# A nanobody against a bacterial prismane/CO dehydrogenase family protein

The starting design was a nanobody (VHH) that sat with two loops, CDR2 and CDR3, against a bacterial protein of the prismane/CO dehydrogenase family.

Target sequence, possibly a single domain: MHEGCSGSFQDGKQIVEKLRMMGFSNQTMPIPLFITCECGKTFEMVTFEDRCENCGMVYGVTPCHAFDPINVMAAGINYK

Starting nanobody: DVQLVESGGGLVQPGGSLRLSCAASGRSVSSYVMGWFRQAPGKAREFVVAITLDGIIIDAVSLEGRFTISRDNAKNTVYLQINSLRPEDTAVYYCASQRPGLAVELLLLGRGAYWGQGTLVTVSS

Backbone model:
Amino acid sequence: MHEGCSGSFQDGKQIVEKLRMMGFSNQTMPIPLFITCECGKTFEMVTFEDRCENCGMVYGVTPCHAFDPINVMAAGINYK
Amino acid sequence: DVQLVESGGGLVQPGGSLRLSCAASGRSVSSYVMGWFRQAPGKAREFVVAITLDGIIIDAVSLEGRFTISRDNAKNTVYLQINSLRPEDTAVYYCASQRPGLAVELLLLGRGAYWGQGTLVTVSS
């Protein structure tokens, strides 16, 4: 939803589904992000959709927001 | 959908200690990254300490380890132990639970959380 991009939080599931639909999920980001997962593990996120190696939480970030870890959102443990 | 109520604030002398409590209802505290923030008069709310789902503690370096978070799942309560109290610790202290699915970095900025009403700590004689 275009209105959701103007400052509203987006659900991490919505982000990951958008990435998958656009074919960006496995694309390498220009600069990797270091993310602190809800479990506490800090991991290197290298693709626009990536996952925590400790708990399996799937994370996504849109290309236009991939400059800052605060824009990264979880879709769910082993989200399919 | 989680409701948070802080308690334990009050007037204390410098050098003292205080334990704040954050009782949760509606959801288990074990399901959330939980944190404490504070807001001194006339200042922005600032991050103090958080505990992650697996119990990893993230604290604000500037507070020199004087603030300790703990979680008691049986009581559905989160605590903040404040030691060696200083006048600059005077603030309203807020308990926070991060909405599930957000990177912990967003909570550290004070965003994307459910908040309690706050409890006032005054450090002065």

All structures here were computed, as was every verdict on whether binding rose, fell or held; nothing was measured. Numbering runs sequentially along each chain and follows no antibody scheme.

In CDR2, T52, L53, D54 and I56 lay along target residues E38 to G40, while V33 of CDR1 also leaned on E38. In CDR3, G101 hydrogen-bonded to target E38 and A74, and V104 and E105 to target T36. The nanobody's L102 rested on target M73, and its L106 and L109 on I70, in a target helix.

Each candidate was made from, and compared with, the best design so far, called the parent sequence.

## CDR2 beside target E38

The first candidate carried L53H, and computed binding went down. The leucine had rested against target E38 and shared a backbone hydrogen bond with it. The histidine variant could not be placed reliably, but a flat, polar ring may be a poor replacement for that aliphatic contact.

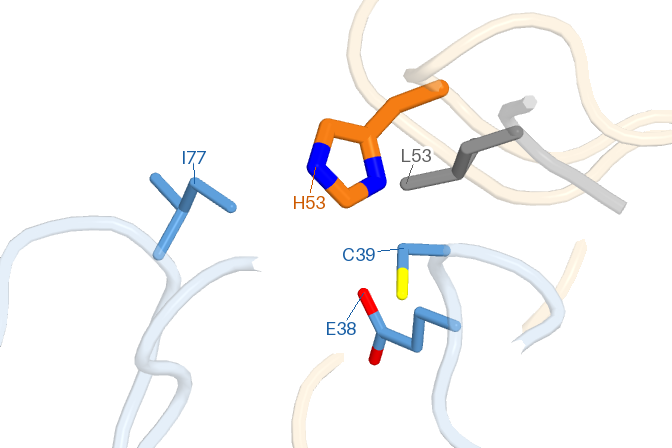
L53H near target E38, C39 and I77, with the old side chain in gray, the new one in orange and target residues in blue. Here and below, any dashes link polar atoms that lie close in one sampled model; the discussion ignores those that don't recur across predictions.

L53S also lowered computed binding, and gave no dependable model of the complex. Serine has the same backbone groups as leucine, so the likelier loss was the side-chain surface that had covered target E38.

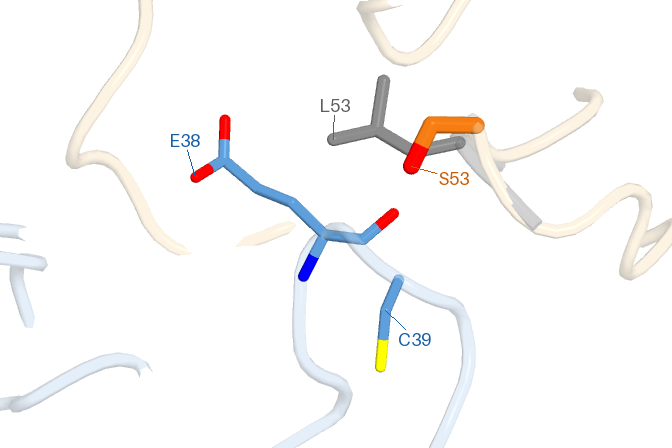
L53S, overlaid on the parent pose, beside target E38 and C39.

## The hydrogen bonds along target T36 to G40

With E105W in CDR3, computed binding fell. The glutamate had hydrogen-bonded to both the backbone and the side chain of target T36, and had lain against T36 and P69. How the variant sat was uncertain, though a bulky indole cannot accept hydrogen bonds as a carboxylate does.

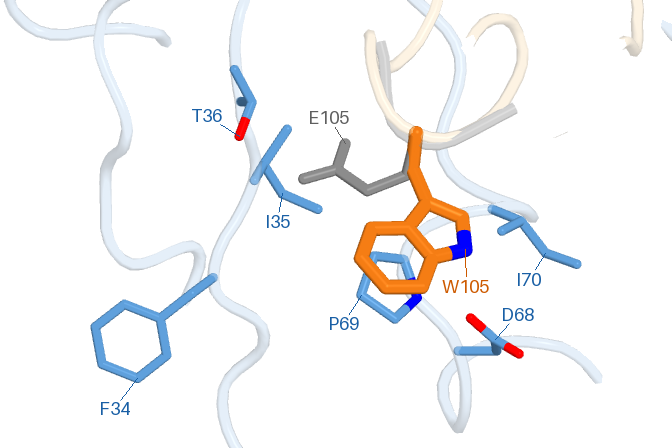
E105W, overlaid on the parent pose, near target I35, T36 and P69.

Computed binding went down with G101V. The glycine's backbone had bonded to target E38 and to the backbone of A74, a close approach that probably left little room for a branched side chain. No trustworthy arrangement emerged for the valine variant.

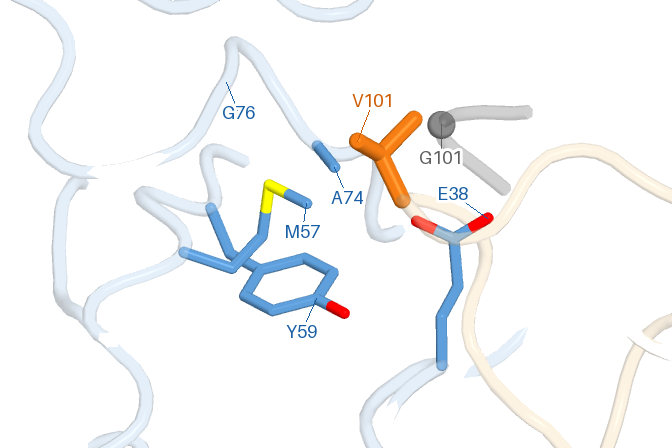
G101V, overlaid on the parent pose, among target E38, M57, Y59 and A74.

The CDR2 substitution T52N reduced computed binding. Threonine had hydrogen-bonded to the backbone of target C39 and fitted against G40, whereas the variant's placement was unresolved. Asparagine is polar too, but its bonding groups lie farther out, perhaps too far for this site.

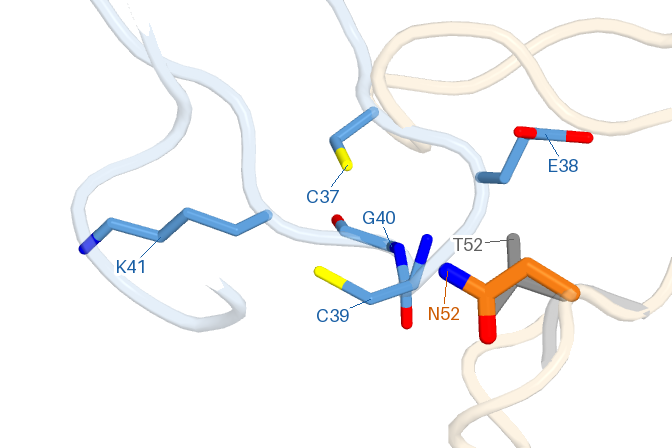
T52N, overlaid on the parent pose, beside target C39 and G40.

## CDR3 beside target I70

L109E raised computed binding, and this candidate became the parent sequence. The leucine had lain against target I70, while the glutamate kept no consistent contact. Nearby, however, the nanobody's R111 gained a salt bridge to target D68. The benefit may therefore have been indirect, with a charged residue favoring solvent and letting the loop settle differently.

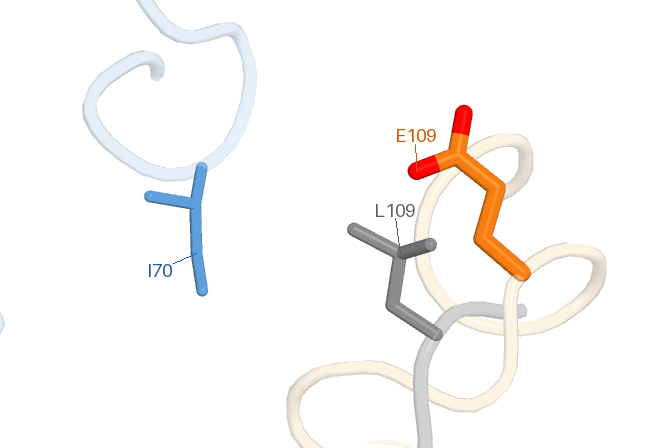
L109E beside target I70.

## CDR2 on the target's E38–C39 loop

D54L sent computed binding sharply down. The aspartate had pressed against target C39, their backbones joined by a hydrogen bond, and the leucine variant found no convincing position. Aspartate often supports tight turns, so a larger hydrophobic residue may have disturbed the shape of CDR2.

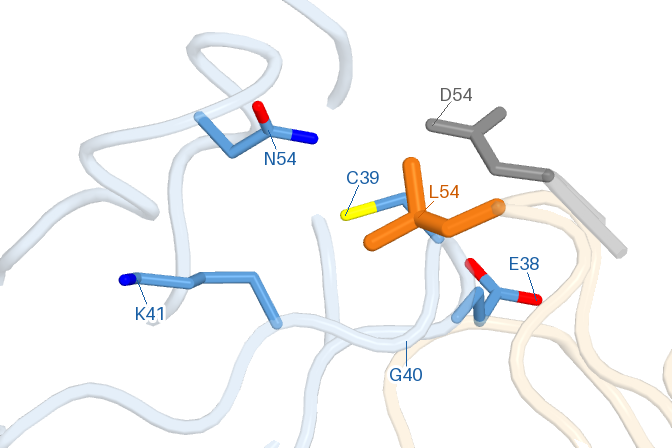
D54L, overlaid on the parent pose, near target C39, K41 and N54.

The next candidate, L53I, lowered computed binding. Isoleucine kept both the backbone hydrogen bond and the packing with target E38, so the contacts did not explain the drop. Leucine's particular shape may matter here, beyond its hydrophobicity.

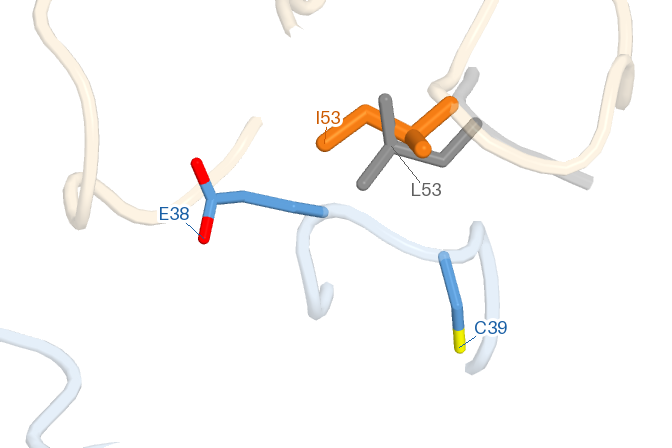
L53I beside target E38 and C39.

## CDR3 along target D68 to A74

Computed binding fell steeply with R111Y. The arginine had formed the salt bridge to target D68 and had also rested on I70. The variant could not be positioned with confidence, leaving open whether the lost charge or the stiff aromatic ring was responsible.

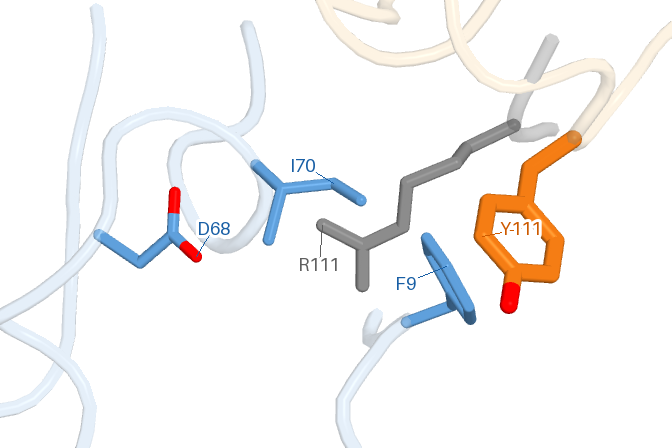
R111Y near target F9, D68 and I70.

P100G brought a large drop in computed binding and left the complex ill defined. The proline had only grazed target E38 and M73, so direct contact accounted for little. More plausibly, its ring held CDR3 in a shape that flexible glycine could not maintain.

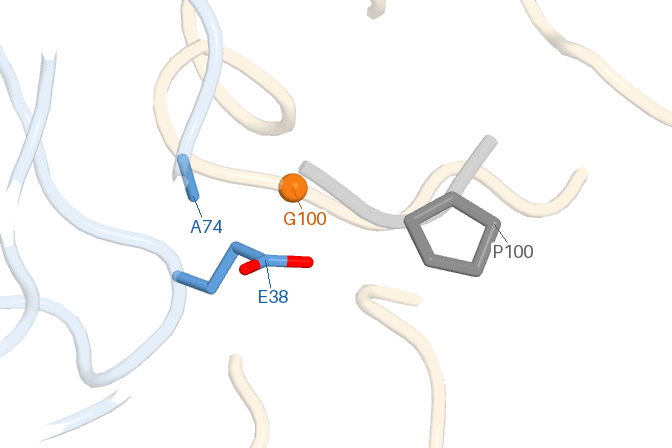
P100G, overlaid on the parent pose, near target E38 and A74.

With L102I, computed binding went far down. Leucine had lain against target M73, and the variant had no reliable placement. Isoleucine is the same size but branches next to the backbone, which may have spoiled the fit or strained the loop.

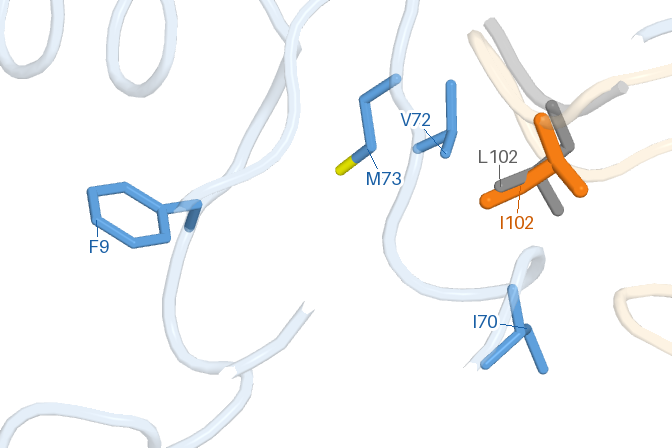
L102I among target F9, I70, V72 and M73.

G101Q cut computed binding heavily. The glycine's backbone bonds to target E38 and A74 could not be confirmed in the poorly defined variant. A flexible polar side chain had now fared badly alongside valine, pointing to a lack of space or a backbone shape that needs glycine.

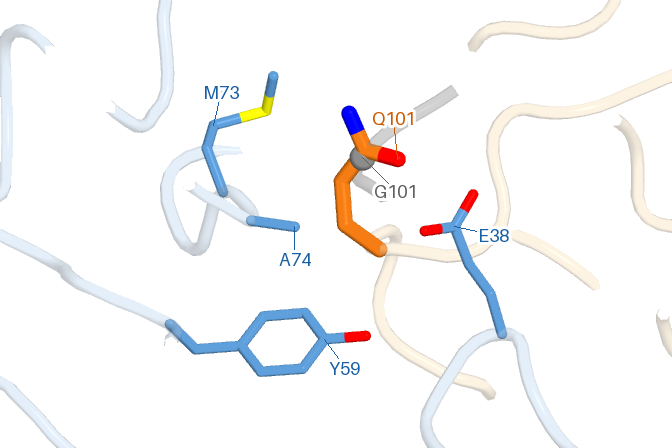
G101Q, overlaid on the parent pose, among target E38, Y59, M73 and A74.

Computed binding went up with L106S, which joined L109E in the parent sequence. Leucine had covered target P69 and I70, whereas serine only brushed I70. The nanobody's E105 now settled against P69, possibly using the freed space. R111 lost its salt bridge to target D68, so that bridge was apparently dispensable.

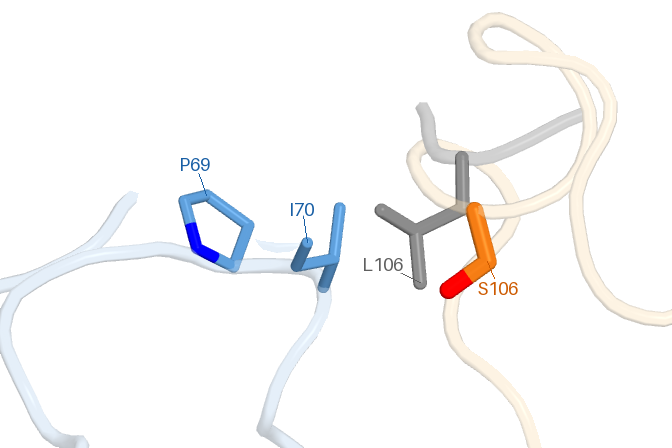
L106S beside target P69 and I70.

## Both loops against target I35 to G40

L53S, tried on this new parent sequence, drove computed binding sharply down. Leucine had still held its packing and backbone bond with target E38, and the serine variant again lacked a credible position. The CDR3 substitutions had evidently not relieved the need for this leucine.

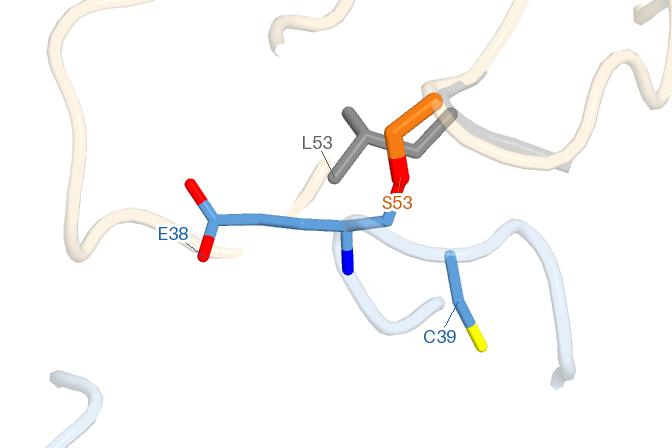
L53S next to target E38 and C39.

A large fall in computed binding followed T52W. Threonine had nestled against target C39 and G40 while bonding to the C39 backbone; where tryptophan would sit was unclear. Together with T52N, this suggested a snug site suited to a short side chain bearing a hydroxyl.

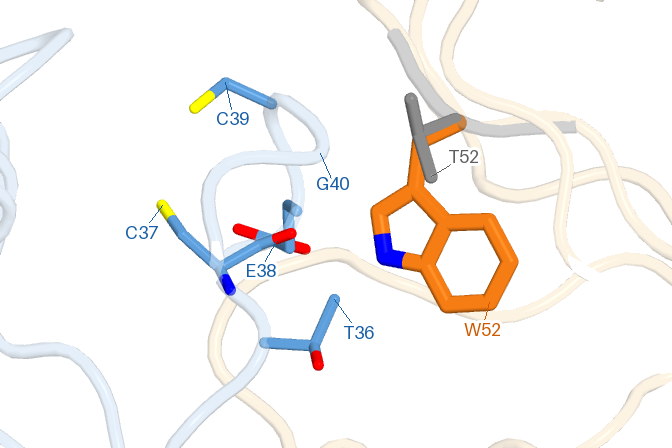
T52W, overlaid on the parent pose, along target T36 to G40.

G101S lowered computed binding greatly, and no clear model replaced the one in which glycine bonded to target E38 and A74. Since even serine was unfavorable, the simplest reading was that this position needs to stay free of a side chain.

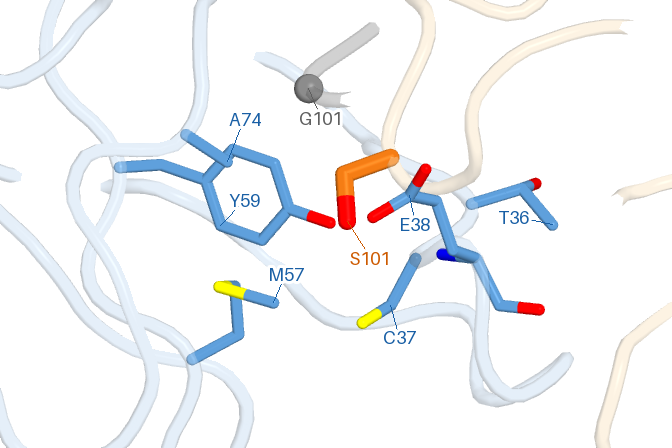
G101S, overlaid on the parent pose, near target E38, Y59 and A74.

With E105A, computed binding dropped steeply. The glutamate had stretched across target I35, T36 and P69 and hydrogen-bonded to T36. The variant's orientation was uncertain, but a methyl group offers neither that reach nor those polar atoms.

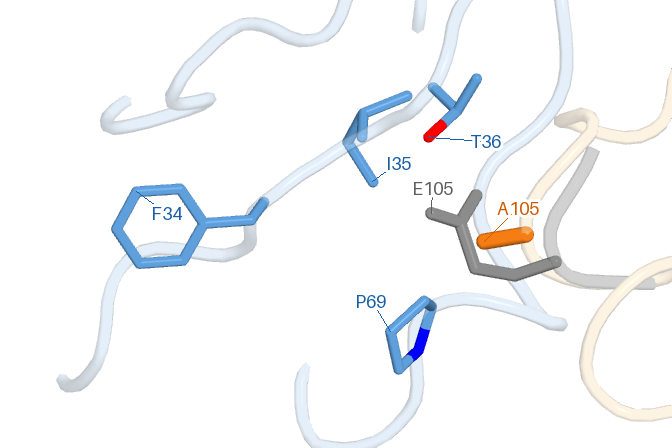
E105A near target F34, I35, T36 and P69.

E105T also took computed binding far down. Threonine kept a hydrogen bond to the backbone of target T36 but lost the glutamate's other contacts. Elsewhere in CDR3, L102 gained contact with target I70 and V104 with target C37, and R111 regained its bridge to D68. Meanwhile T52, L53 and D54 of CDR2 lost their hydrogen bonds to the target backbone at E38 and C39. The shorter side chain may have shifted the nanobody toward CDR3 at CDR2's expense.

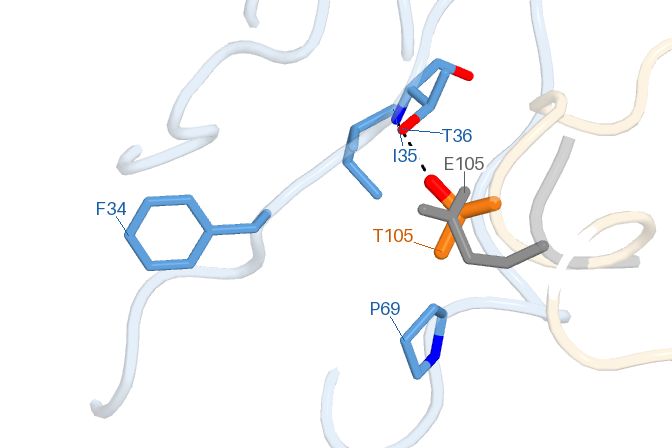
E105T near target F34, I35, T36 and P69.

## The base of CDR3

A113L increased computed binding and was carried forward. Neither alanine nor leucine touched the target consistently, so the contacts offered no explanation. The larger side chain might have steadied CDR3 against the body of the nanobody.

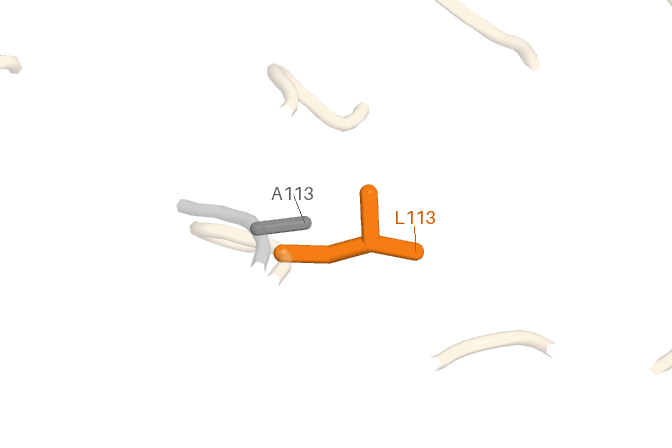
A113L, with no target residue close enough to be drawn.

## What the target asks of a binder

The best design combined L106S, L109E and A113L. Its computed binding was far above that of the starting design, although the interface was predicted with only moderate confidence. In this model, the nanobody's E109 and R111 both lay against target I70.

Best design: DVQLVESGGGLVQPGGSLRLSCAASGRSVSSYVMGWFRQAPGKAREFVVAITLDGIIIDAVSLEGRFTISRDNAKNTVYLQINSLRPEDTAVYYCASQRPGLAVESLLEGRGLYWGQGTLVTVSS

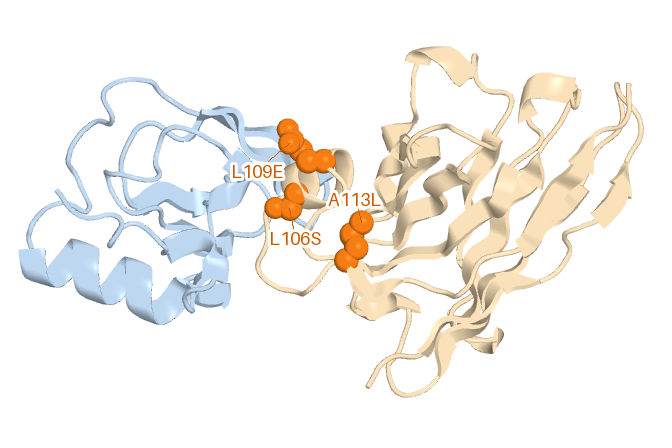
The whole final complex, with the target in pale blue, the nanobody in pale orange and the side chains of S106, E109 and L113 as orange spheres.

The predictions favored a binder that follows target T36 to G40 closely with hydrogen bonds. In CDR2, that meant a compact threonine at 52, leucine at 53 and aspartate at 54. In CDR3, it meant a rigid proline at 100, glycine at 101, leucine at 102 against target M73, and a long, hydrogen-bond-accepting glutamate at 105 against target T36. Arginine was preferred to tyrosine at 111, although its salt bridge did not consistently track computed binding.

The changes to avoid were side chains at 101, added bulk at 52, a shorter or aromatic residue at 105, and even isoleucine for leucine at 53 or 102. Predicted gains lay at the margins: a small polar residue at 106 and an acidic one at 109, both near target I70, and leucine at 113, away from the contact surface.